# Shaping a nanobody against a bacterial mRNA interferase

The target, a bacterial mRNA interferase: MINFPLRSEIWIVNWNPSRGSEQAGKRPALIIQNNIGNEKAATTIVAAISTPVKNYPMNVILEPPEGGLHERSMVKTSQILTISKERLEKRLGIISSEKMAEVNAAIKLSLDLT

The starting nanobody: QVQLQESGGGLVQAGGSLRLSCAASEHIDDILATGWFRQAPGKEREFVAAIYRFDGDTYYADSVKGRFTISRDNAKRTQYLQMSSLKPEDTAVYYCAATSDDRRLKDPEGVAYWGQGTQVTVSS

The target's site spans strand residues Ile12, Lys26 to Pro28, Ser50, Ser73, Glu89, Lys90 and Leu92, and loop residues Asn16, Ala24, Gly25, Thr51 and Leu69 to Glu71. Numbering is sequential along each chain, rather than by an antibody scheme.

Every structure and binding effect here is computed, not measured. Each round alters the nanobody and compares it with the baseline, the best design so far. The first baseline is the starting nanobody, which has no reliably predicted binding position.

## CDR3 and CDR2

Problem 1. Does Arg103→Met make the nanobody bind better?

Solution. No, it is predicted to bind worse. This CDR3 replacement removes a positive charge, but neither version docks convincingly, so contacts cannot explain the decline.

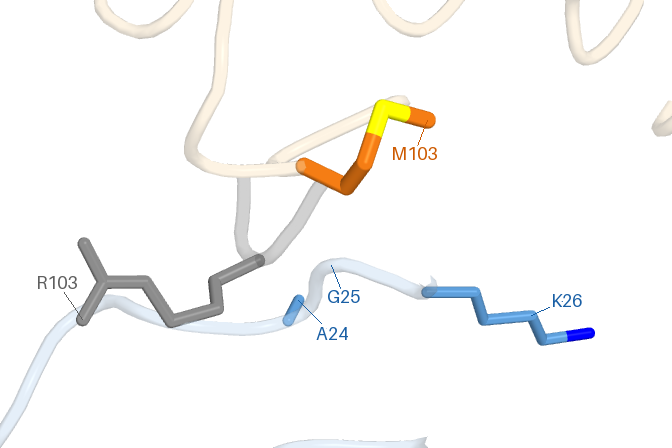
Arg103→Met with the target's Ala24, Gly25 and Lys26, the old binder overlaid on the new pose, showing the old side chain in gray, the new in orange and target residues in blue. Dashes in these pictures mark polar contacts in a single prediction; the discussion ignores those that don't recur across predictions.

Problem 2. Can you tell whether Phe54→Trp affects binding?

Solution. It seems to: predicted binding improves greatly. A well-defined complex appears, with this CDR2 tryptophan resting against the target's Pro28, Ser50, Thr51 and Glu71. Its larger double ring probably covers that patch as phenylalanine cannot. Trp54 joins the baseline.

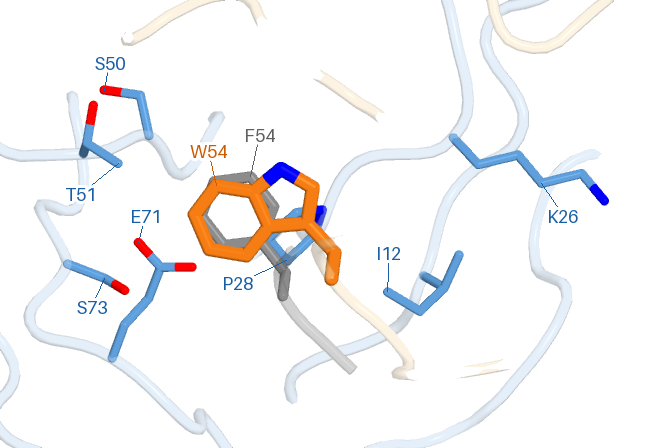
Phe54→Trp with the target's Pro28, Ser50, Thr51 and Glu71.

Problem 3. Is the Arg53→Val variant a stronger binder than the baseline?

Solution. No, it is predicted to be far weaker. Arg53 in CDR2 forms a salt bridge with the target's Glu71. Short, uncharged valine cannot do this, which may be why the model no longer settles on a pose.

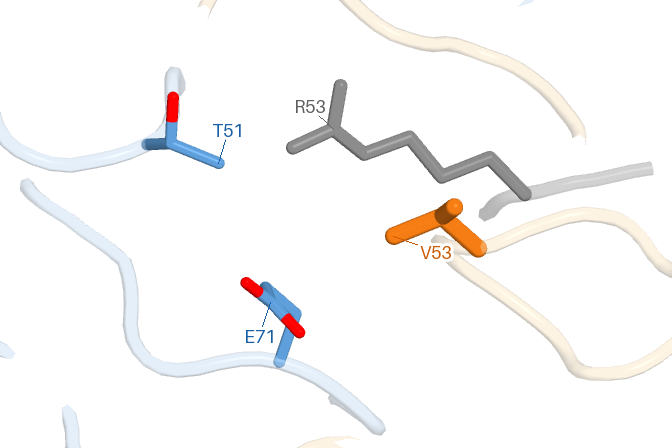
Arg53→Val with the target's Thr51 and Glu71.

Problem 4. Does Arg53→Lys disrupt association with the target?

Solution. Yes, modelled association weakens. Lysine keeps the salt bridge, but neighbouring Trp54 loses contact with the target's Glu71. Charge alone seems insufficient: arginine's broad, flat tip may also help arrange this corner.

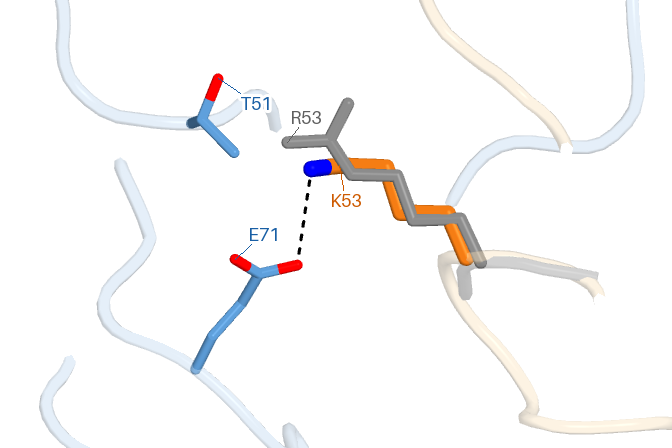
Arg53→Lys with the target's Thr51 and Glu71.

Problem 5. Would Trp54→Tyr/Asp57→Glu/Asp102→Glu/Arg103→Asp outcompete the baseline?

Solution. No, it is expected to lose badly, and its placement becomes uncertain. Besides Trp54's packing, this disturbs Asp57's salt bridge to the target's Lys90, Asp102's hydrogen bonds to the target's Asn16 and Lys26 backbone, and Arg103's contact with that same Asn16. No single replacement can be blamed.

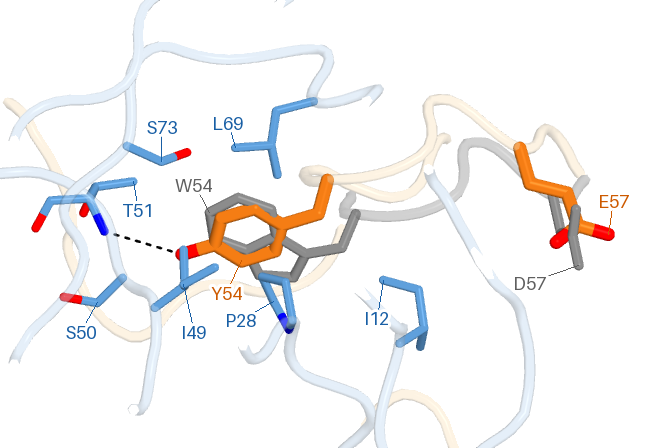
Trp54→Tyr/Asp57→Glu with the target's Ile12, Pro28, Ser50 and Thr51.

## CDR1 and CDR3

Problem 6. Does Asp30→Asn improve binding?

Solution. No, predicted binding falls. Both versions of this CDR1 residue only graze the target's Arg27, so contacts reveal little. Neutral asparagine may give up a longer-range attraction to the arginine.

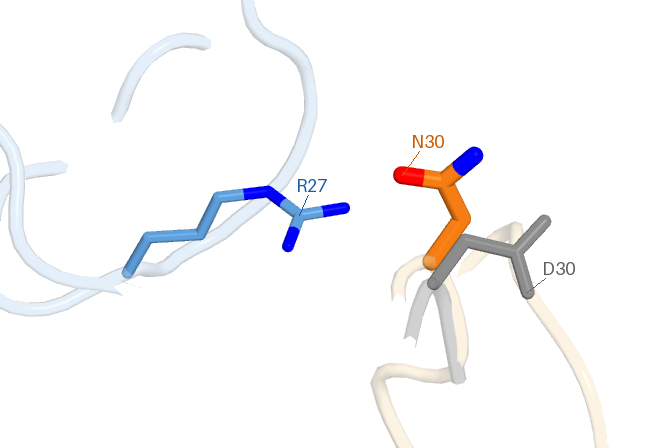
Asp30→Asn with the target's Arg27.

Problem 7. Does Asp29→Ser/Asp30→Gly/Arg53→Lys/Asp102→Ser affect binding?

Solution. It seems to: computed binding weakens sharply, leaving no dependable pose. Three negative charges go, including Asp29, which hydrogen-bonds to the target's Thr51 and leans on its Val53. Lys53 is already unfavorable alone, but the other contributions cannot be separated.

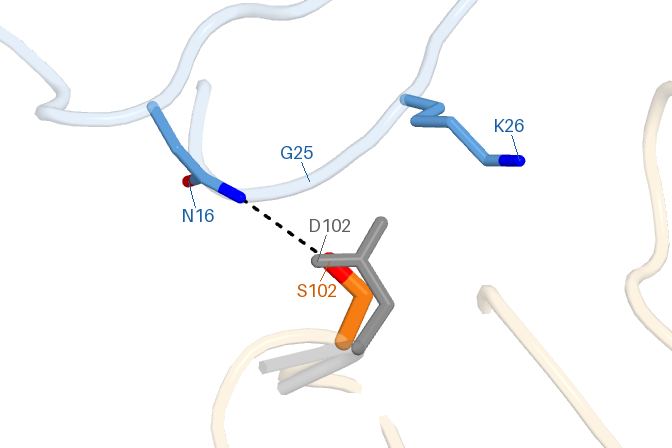
Asp102→Ser with the target's Asn16, Gly25 and Lys26.

Problem 8. Is Asp102→Asn a stronger binder than the baseline?

Solution. No, it is modelled as far weaker, with no clear docking position. Asparagine is similar in size but neutral, and swaps an accepting oxygen for a donating amide group. The hydrogen bonds to the target's Asn16 and Lys26 backbone probably depend on the carboxylate.

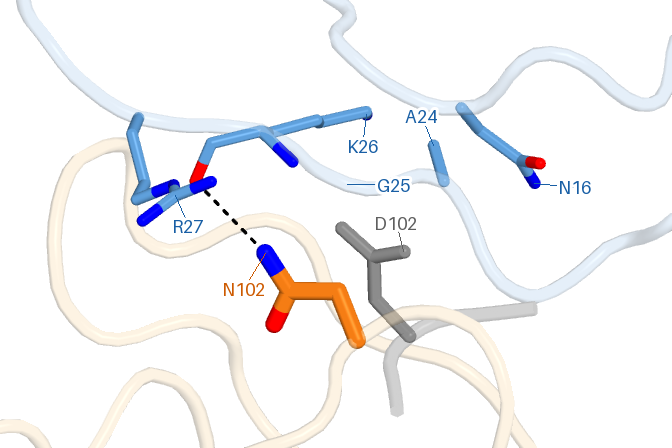
Asp102→Asn with the target's Asn16, Gly25 and Lys26.

Problem 9. Does Asp29→Glu disrupt association?

Solution. No, predicted association is about the same. The longer acid gives up the hydrogen bond to the target's Thr51 but still touches its Val53, suggesting that this bond is dispensable. The baseline keeps Asp29.

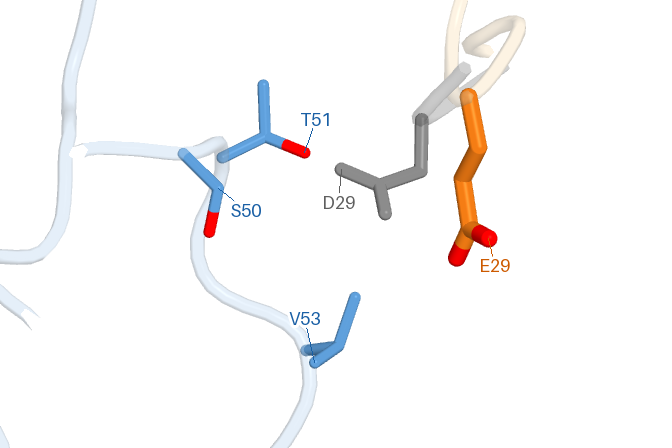
Asp29→Glu with the target's Ser50, Thr51 and Val53.

Problem 10. Would Asp30→Trp outcompete the baseline?

Solution. No, it is predicted to lose by a wide margin, and the pose becomes unreliable. Like asparagine, tryptophan removes the charge near the target's Arg27. Its bulk may add crowding, which would explain the greater cost.

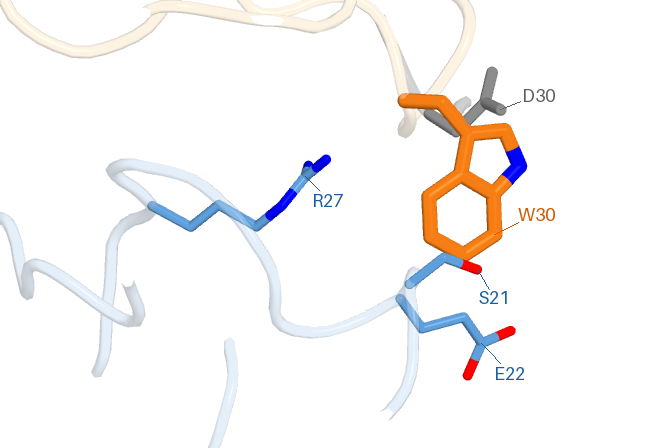
Asp30→Trp with the target's Ser21, Glu22 and Arg27.

Problem 11. Does Arg103→Tyr make the nanobody bind better?

Solution. No, computed binding is much worse, and the complex is no longer well defined. Flexible arginine lies against the target's Asn16, where a rigid ring may be harder to accommodate.

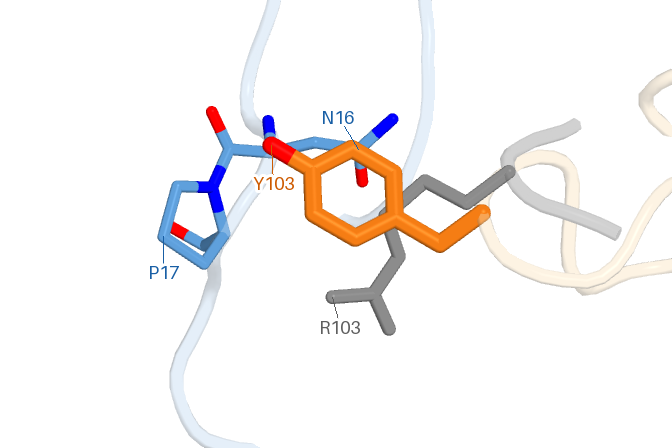
Arg103→Tyr with the target's Asn16 and Pro17.

Problem 12. Can you tell whether Asp102→Gly affects binding?

Solution. It seems to: predicted binding drops steeply, with no trustworthy pose. Glycine has no side chain to offer the target's Asn16 or Lys26 backbone, and it may also loosen CDR3.

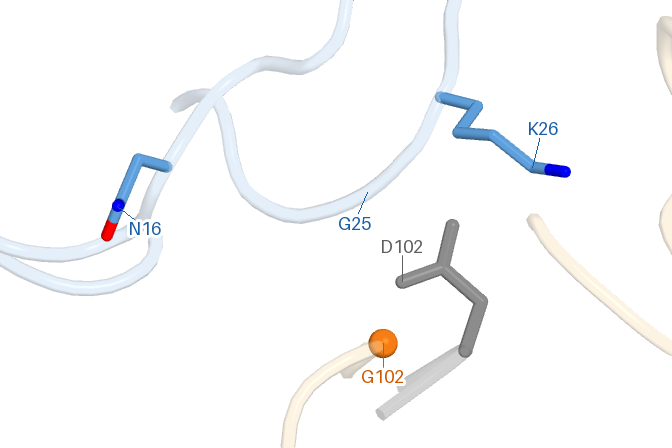
Asp102→Gly with the target's Asn16, Gly25 and Lys26.

## CDR2 and the neighbouring loops

Problem 13. Is Tyr52→Gln a stronger binder than the baseline?

Solution. Yes, it is predicted to be stronger. Tyrosine presses against the target's Lys26, whereas glutamine only brushes it, so added contact is not the explanation. A slimmer polar side chain may let CDR2 settle more comfortably. Gln52 is carried forward.

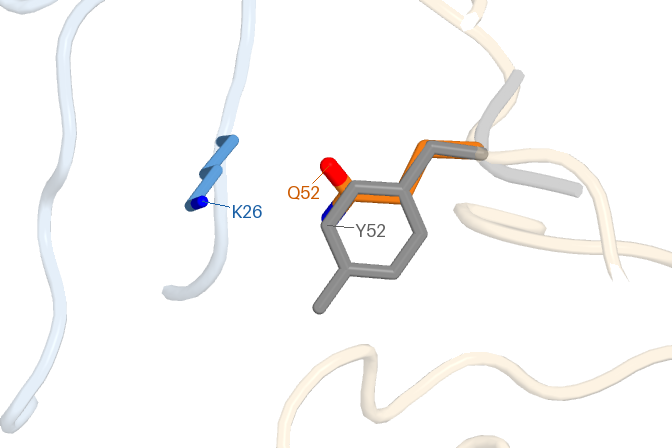
Tyr52→Gln with the target's Lys26.

Problem 14. Does Asp29→Asn/Gln52→Trp/Asp55→Ser/Arg103→Ser disrupt association?

Solution. Yes, modelled association is severely disrupted, and the binding position is left in doubt. In the baseline, Asp29 hydrogen-bonds to the target's Thr51, while Asp55 lies on the target's Ile12 and bonds through its own backbone to Lys90. The variant alters both, returns a ring to position 52 and shortens residue 103, so the cause is unresolved.

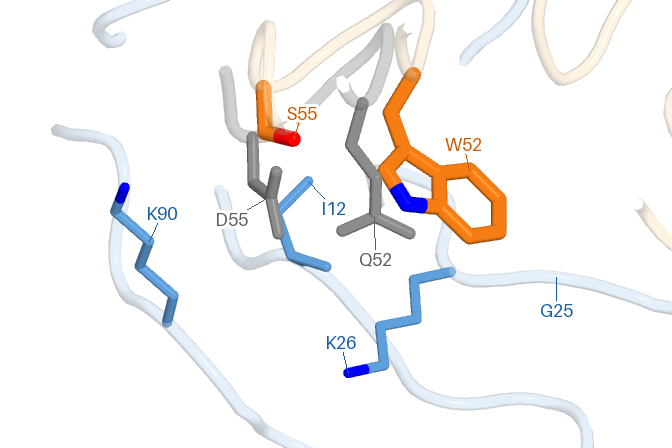
Gln52→Trp/Asp55→Ser with the target's Ile12, Gly25, Lys26 and Lys90.

Problem 15. Would Trp54→Tyr outcompete the baseline?

Solution. No, it is expected to lose. Tyrosine keeps the target's Arg27 and Pro28 but no longer reaches Ser50, Thr51 or Glu71. The nanobody's Asp57 loses its salt bridge, its framework Asn74 leaves the target's His70 and Glu71, and its Asp55 approaches the like-charged Glu89. New contacts from Asp29 and Arg53 to the target's Thr51 evidently do not compensate. Tryptophan seems to position the wider interface.

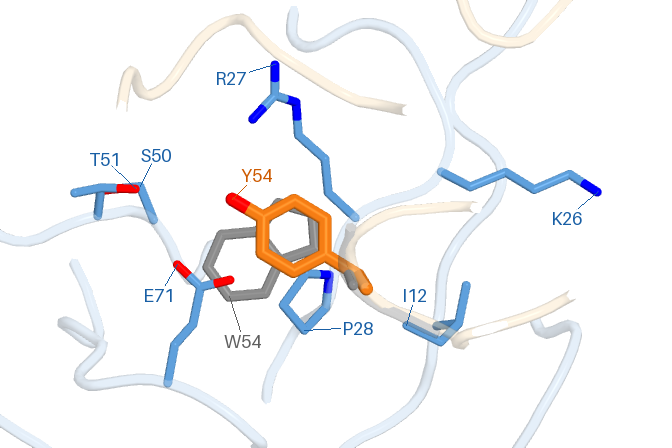
Trp54→Tyr with the target's Arg27, Pro28, Ser50, Thr51 and Glu71.

Problem 16. Does His27→Asp/Asp29→Pro/Gly56→Met/Arg103→Ser improve binding?

Solution. Yes, predicted binding goes up. In CDR1, His27 only skims the target's Glu71, whereas Asp27 packs against and hydrogen-bonds to the target's Thr51, taking over the bonding that Pro29 gives up. Met56 reaches the target's His70, where glycine has no lasting contact, and Ser103 mostly withdraws from Asn16. Gln52 gains a hydrogen bond to the target's Lys26 backbone.

These gains apparently outweigh having Asp27 near the target's Glu71 and Asp55 near its Glu89. All four replacements enter the baseline, though none can be credited alone.

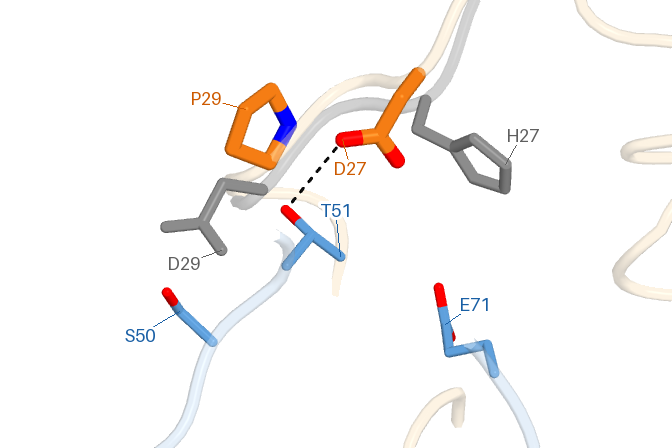
His27→Asp/Asp29→Pro with the target's Ser50, Thr51 and Glu71.

## CDR3 and the target's Asn16

Problem 17. Does Ser103→Tyr affect binding?

Solution. It seems to: computed binding weakens. Tyrosine makes fuller contact with the target's Asn16, but Gln52 loses its bond to the target's Lys26 backbone and Trp54 loses the target's Arg27. The ring may gain locally by nudging CDR2 out of place.

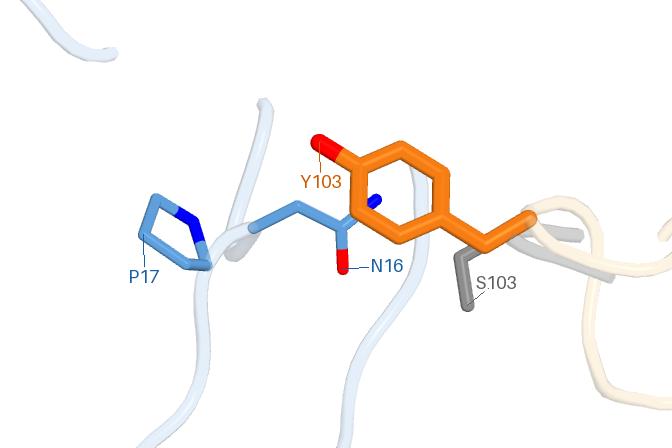
Ser103→Tyr with the target's Asn16 and Pro17.

Problem 18. Is Asp102→Asn stronger than the current baseline?

Solution. No, it is predicted to be far weaker. Asparagine still bonds to the target's Lys26 backbone and packs against that residue, but loses Asn16 and Gly25. The same Gln52 and Trp54 contacts vanish as in round 17. Trp54 now touches the target's Leu69 and Asp55 moves away from its Glu89, without making up the loss. The carboxylate again appears to be an anchor.

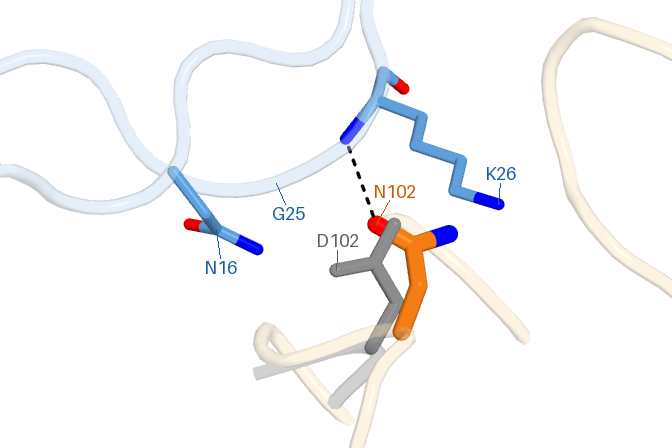
Asp102→Asn with the target's Asn16, Gly25 and Lys26.

## What this target wants

The best design comes from round 16 and carries His27→Asp/Asp29→Pro/Tyr52→Gln/Phe54→Trp/Gly56→Met/Arg103→Ser. It has a confidently modelled interface and is predicted to bind far better than the start.

Its sequence: QVQLQESGGGLVQAGGSLRLSCAASEDIPDILATGWFRQAPGKEREFVAAIQRWDMDTYYADSVKGRFTISRDNAKRTQYLQMSSLKPEDTAVYYCAATSDDSRLKDPEGVAYWGQGTQVTVSS

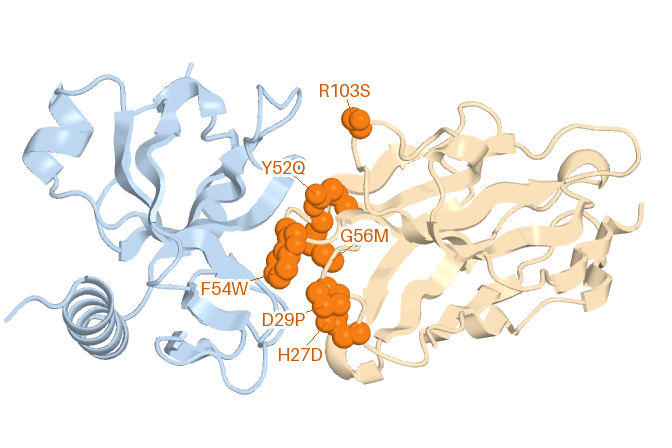
The whole final complex, with the target in pale blue, the binder in pale orange and side chains that differ from the start as orange spheres.

The predictions favor three anchors on the nanobody: Trp54, broad enough to span the target's Arg27, Pro28, Ser50, Thr51 and Glu71; Arg53, paired with the target's Glu71; and Asp102, hydrogen-bonded to the target's Asn16 and Lys26 backbone. They also prefer glutamine to tyrosine at 52 and aspartate at 30.

Other modelled contacts are not tested singly. Leu32 lies against the target's Gly25 and Arg27, Asp55 and Asp57 form salt bridges with its Lys26 and Lys90 respectively, Asp27 bonds to its Thr51, and Met56 and Asn74 meet its His70. Position 29 looks more tolerant.

The predictions argue against smaller rings at 54, losing the charge at 30 or 102, bulky aromatics at 30 or 103, and even a near match such as lysine for Arg53.